Designing a minibinder for rice membrane-anchored ubiquitin-fold protein 4

Our target is membrane-anchored ubiquitin-fold protein 4 from Oryza sativa subsp. japonica: MAEKEEGKVAAEGGAEAEADEEVEVKFRLFDGSDIGPLRCNAVATTVAALKDRVVADWPKDKTIVPKTANDVKLISGGKILENDKNIAQCRAPFGDLPSTAITMHVVVQPSSAKSKPDKKTNKLPKTTRCSC

We start from this 93-residue minibinder: SNNSSKARMRRRIREMRRMLRRMSFLLSELKDDKEYKEVAEIYKIYYEIWKQRLKKAEGGDYSPKVLSEGMVDNAREMLRELENMYMRAKRRQ

The two are predicted to dock like this:
């Protein structure tokens, strides 16, 4: 049996060269307006923390307002960012230039139970029709 | 003055039209890609809304609220991201 190692730190750091990097993060909303920019340490700041800031700073005059960070998705570099990653881990490995200014697209997706009033739904509890 | 404002809106319309045409192709190519399909699905929502806004602007509604500079900038950045995703998906082939 292989021995276990204790290590509850960020298991997948791998970006030690960027440990002190400060970045500016701007959150671009659908209508072209922005939240931020925020100055963030790229290694110390998680996506979960960014979502919390988006919710806290959300403009109240918008039609859709996230209730919690779970209603928010952040997209950058063609990827939906995962809560457990930090900003440094979310940078694309595409060979793009390193950047101290990052724009993240903000998508609000409330739970489907909230946006139910629009008709045109396809509810088919009829189950088990083989040929369909 | 008025002429310059209309010229700016017509340039936005042309640029957005060109970008949405390219986005339509890229979204179709990425919709089944194992890595990018979820992002493509989300970006298609933006694409459809911008398509409706473009239709209003082409119909003569030059209000900045219909097709703002920020929406065009957002679409330009999203198109760049879609191009990168597409190139990466092709390299896996």

The site spans target strands and their neighboring loops. The binder's second helix lies across the target's nonpolar F30, I75, I80 and V107, while its third helix meets R28, L29, D31 and H105. Every structure and binding outcome here is a computational prediction, and none comes from an assay. Each variant is built on, and compared with, the best design so far, which we call the parent sequence.

Variant 1. We begin in the second helix with Y43->M, replacing a tyrosine that rests on target I75. With this mutation, the parent sequence is predicted to be far outperformed, so we keep it. Methionine still touches I75, while binder I42 gains target K73 and binder I45 gains target V107 and Q109. A slimmer, flexible side chain may let the helix settle better.

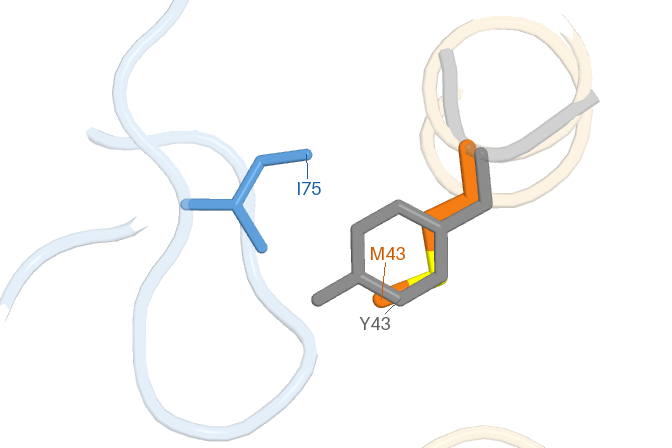
Y43->M beside target I75, with the old binder laid onto the new pose, the old side chain gray, the new one orange and target residues blue. Only one of the repeated predictions is pictured each time, with dashes for its possible hydrogen bonds; some don't hold up in repeat predictions, and the text doesn't count them.

Variant 2. E81->S removes a third-helix glutamate that hydrogen-bonds to target H105. The variant roughly keeps its predicted affinity, and the parent sequence stays. Serine only grazes target G78, so that hydrogen bond seems dispensable.

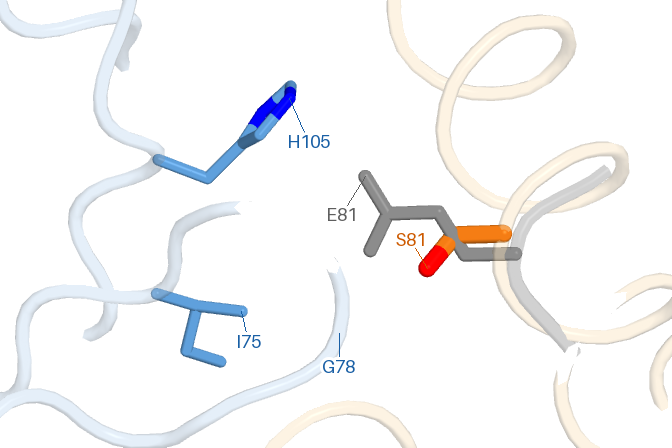
E81->S with target I75, G78 and H105.

Variant 3. I42->V trims a residue touching target K73, I75, I80 and V107, while E81->D shortens the partner of target H105. In the model, the pair appears neutral, and we keep neither. Valine reaches the same residues, while aspartate scarcely reaches H105. Both positions apparently tolerate shortening.

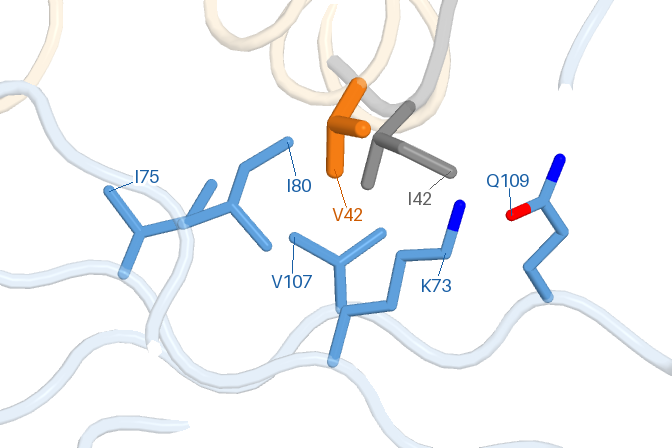
I42->V among target K73, I75, I80, V107 and Q109.

Variant 4. K37->T changes a residue with no lasting target contact, and M85->H changes one lying against target G78. Together they are predicted to be detrimental to binding, and we drop them. Histidine adds a hydrogen bond to the G78 backbone, but binder V39 loses target I75 and binder N74 loses target R28. Those losses may outweigh the gain, though we cannot blame either mutation alone.

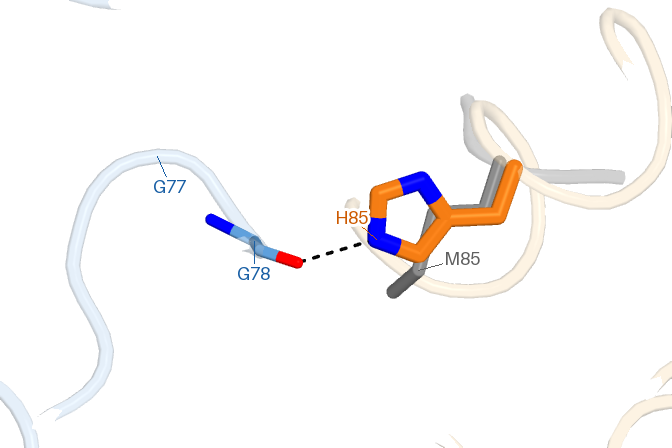
M85->H beside target G77 and G78.

Variant 5. R53->K exchanges positive side chains where the second helix meets target F30. Predicted affinity comes out about even with the parent sequence, which stays. Lysine also leans on F30, suggesting that this contact does not require arginine.

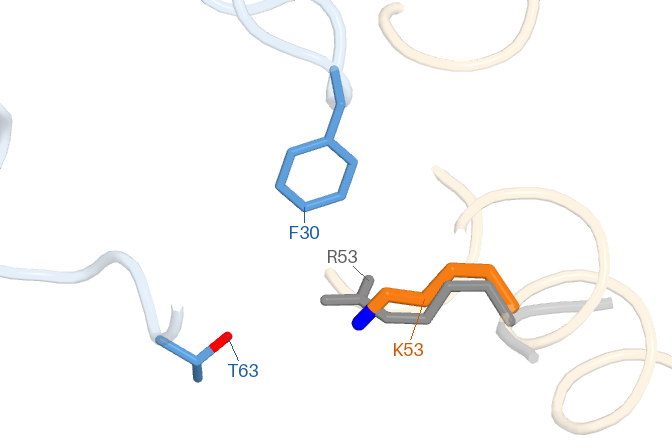
R53->K with target F30 and T63.

Variant 6. I45->N replaces a second-helix isoleucine touching target V107 and Q109. The modelled binder appears to bind far less tightly, so we retain isoleucine. Asparagine keeps Q109 but loses V107. The likely reason is that a polar amide is a poor partner for valine's hydrocarbon surface.

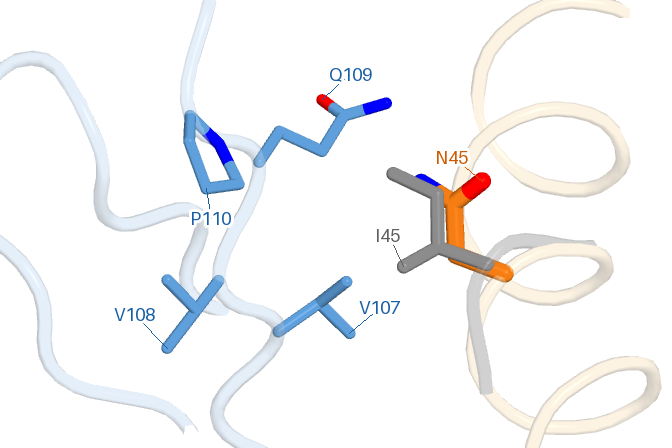
I45->N near target V107, V108, Q109 and P110.

Variant 7. One turn along, I49->K puts a charge where isoleucine touches target F30. The parent sequence is predicted to be roughly matched, and it stays. Lysine contacts target F30 and I64, perhaps packing with its hydrocarbon stem while its charged tip remains in water.

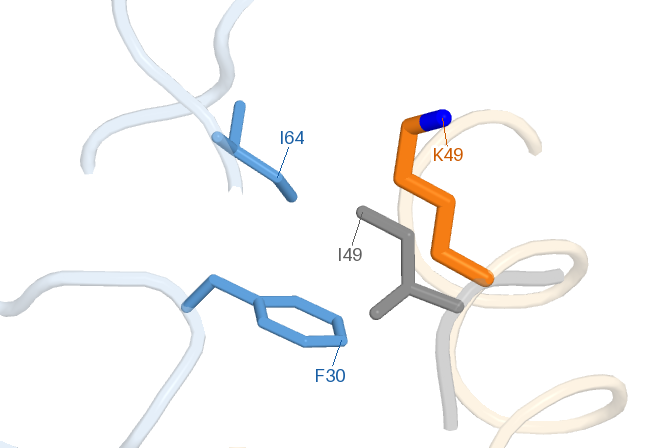
I49->K beside target F30 and I64.

Variant 8. D32->Q alters a first-helix residue with no persistent target contact, and I42->V again trims the side chain facing target K73, I75, I80 and V107. The variant gains predicted affinity, and both mutations go forward. Valine keeps those partners, and glutamine finds no steady one, so the contacts do not explain the gain. Neither mutation is tested alone.

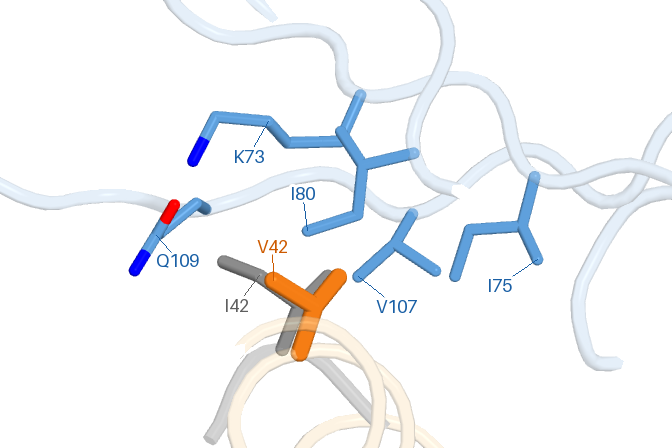
I42->V with target K73, I75, I80, V107 and Q109.

Variant 9. In the third helix, G70->H replaces a glycine that skims target D31 and G32. Alongside it, N74->W replaces an asparagine that touches target R28 and G32 and hydrogen-bonds to the L29 and F30 backbone. In the model, the pair appears to compromise binding severely, and we discard it. Histidine meets G32, and tryptophan spreads over more of the target but loses the F30 hydrogen bond. Binder I45 also loses target Q109, and binder I49 loses F30. Two enlargements a turn apart may disturb how the neighboring helix sits.

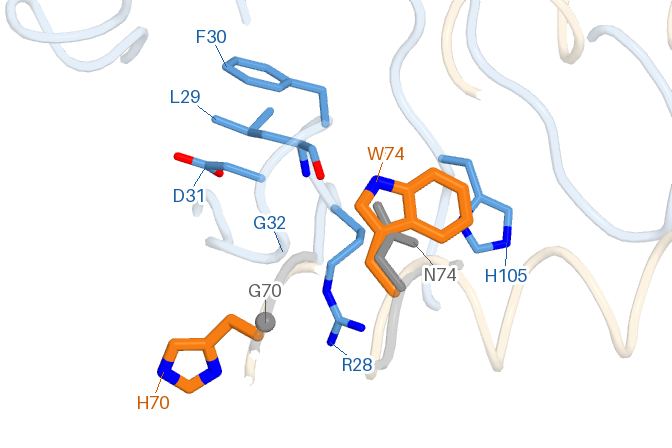
N74->W and G70->H with target R28, L29, F30, D31, G32 and H105.

Variant 10. Y46->I removes a tyrosine that touches target F30, H105, V106 and V107 and hydrogen-bonds to the R28 and V106 backbone. R53->L accompanies it, replacing the arginine on target F30. The pair is predicted to be beneficial for binding, and both join the parent sequence. Isoleucine contacts just F30 and V107, and leucine only brushes F30. Compact nonpolar packing may suit this patch, but the contacts alone do not explain the gain or tell us which mutation supplies it.

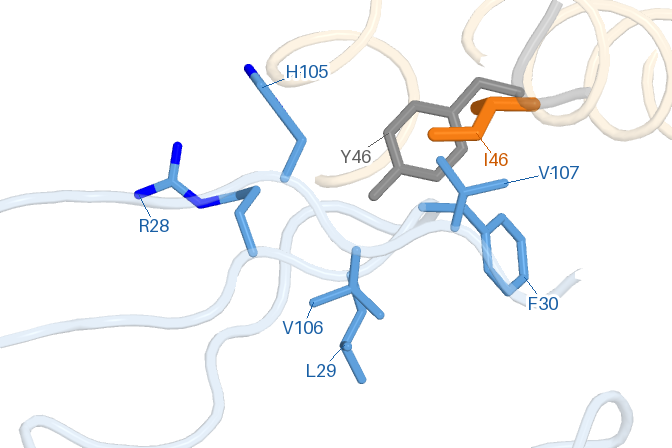
Y46->I with target R28, L29, F30, H105, V106 and V107.

Variant 11. I46->N now changes that isoleucine on target F30 and V107 by itself. Predicted affinity comes out behind the parent sequence, so isoleucine stays. Asparagine hydrogen-bonds to the target's V106 backbone but gives up F30, and binder V39 and V42 both lose target I75. The hydrogen bond apparently cannot repay the lost nonpolar packing.

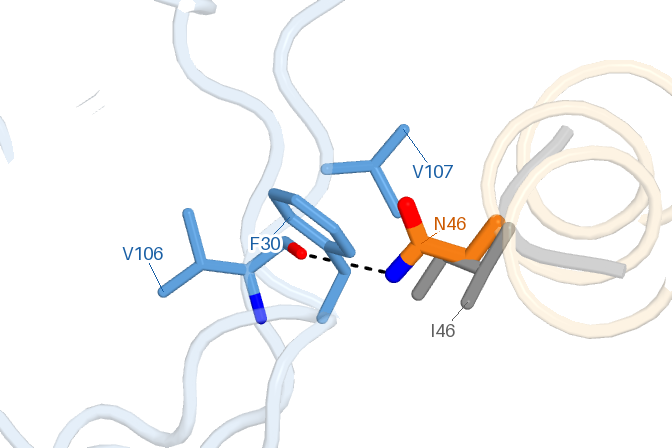
I46->N beside target F30, V106 and V107.

Variant 12. V39->T puts a hydroxyl on a residue touching target I75, G78, K79 and I80, while I46->F enlarges the one on target F30 and V107. The modelled binder appears to bind less tightly, and we keep neither. Threonine hydrogen-bonds to the G78 backbone and phenylalanine adds target H105 and V106, yet binder M43 loses I75. Polarity at 39, bulk at 46 or both could be responsible.

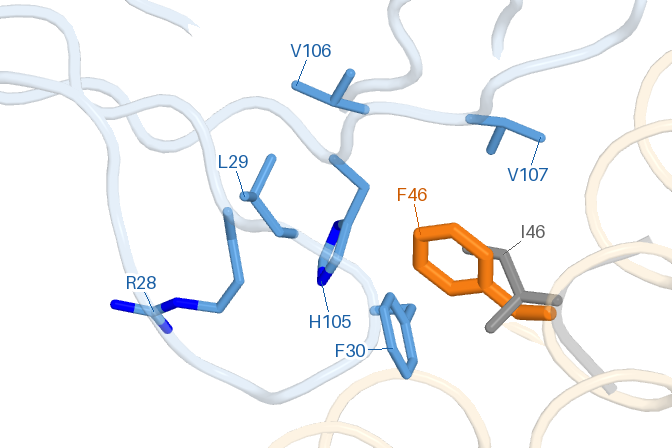
I46->F with target R28, L29, F30, H105, V106 and V107.

Variant 13. M71->I replaces a methionine that touches target F30 and D31 and shares a backbone-to-backbone hydrogen bond with D31. The variant is expected to roughly match the parent sequence, which we retain. Isoleucine loses F30 but preserves both interactions with D31, which may be why the swap matters little.

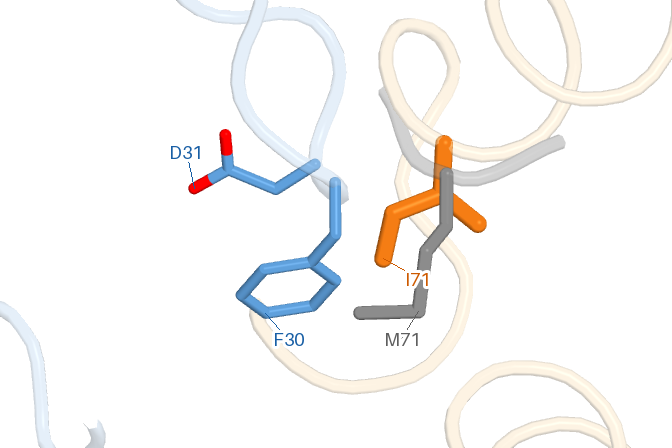
M71->I beside target F30 and D31.

Variant 14. N74->Y revisits the asparagine that touches target R28 and G32 and bonds to the L29 and F30 backbone. The variant gains slightly in predicted affinity and becomes the parent sequence. Tyrosine trades those backbone bonds for a hydrogen bond to target H105 and lies against R28, L29, F30, G32 and H105. Tryptophan covers the same residues in variant 9, so tyrosine's smaller ring or its hydroxyl may matter. However, that variant also carries G70->H and has a different parent sequence.

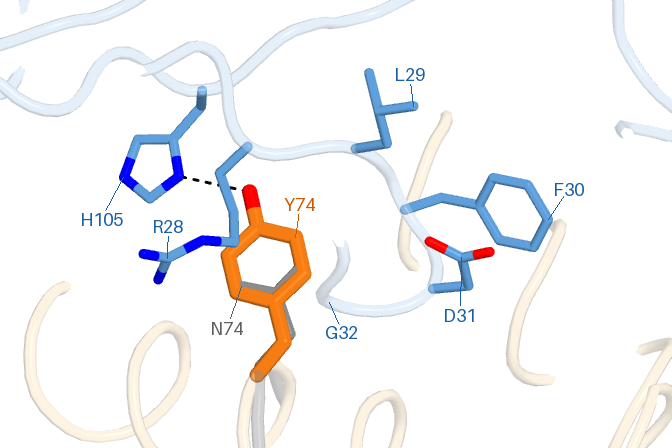
N74->Y among target R28, L29, F30, D31, G32 and H105.

Variant 15. V42->W enlarges the valine on target K73, I75, I80 and V107, and G70->Y replaces the glycine skimming target D31 and G32. In the model, the pair appears to compromise binding slightly, and we set it aside. Tyrosine makes hardly any contact. Tryptophan reaches target Q109 but loses I75 and I80, and binder V39 loses target I75 and G78, suggesting that tryptophan fits this patch less well.

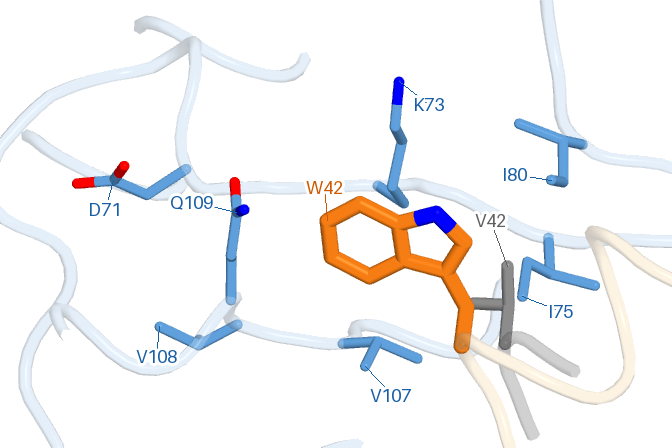
V42->W with target K73, I75, I80, V107 and Q109 and their neighbors.

Our best design is therefore variant 14, predicted to bind far better than the start. It carries D32->Q, I42->V, Y43->M, Y46->I, R53->L and N74->Y.

Here is its sequence: SNNSSKARMRRRIREMRRMLRRMSFLLSELKQDKEYKEVAEVMKIIYEIWKQLLKKAEGGDYSPKVLSEGMVDYAREMLRELENMYMRAKRRQ

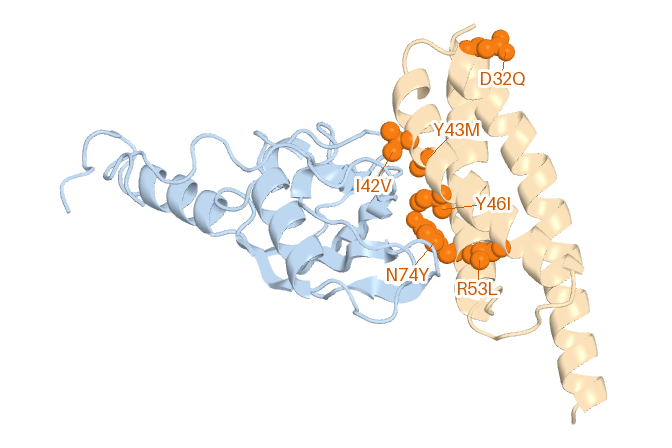
The final complex, with the target pale blue, the binder pale orange and side chains that differ from the start as orange spheres.

So what does this target want? The predictions favor a second helix with a nonpolar face of moderate bulk: valines at 39 and 42 against target I75 and I80, methionine rather than tyrosine at 43 against I75, isoleucine at 45 on V107, and isoleucine at 46 across F30 and V107. On the third helix, they slightly favor tyrosine at 74, reaching target H105, while the backbone at 71 bonds to target D31. Binder positions 49, 53, 71 and 81 tolerate the substitutions tried.

The predictions disfavor polar asparagine at 46 and especially at 45. Less certainly, because the mutations come in pairs, they discourage large rings at 42 and 46, threonine at 39, histidine at 85, and enlarging 70 and 74 together. Above all, they favor preserving the nonpolar packing over adding a hydrogen bond at its expense.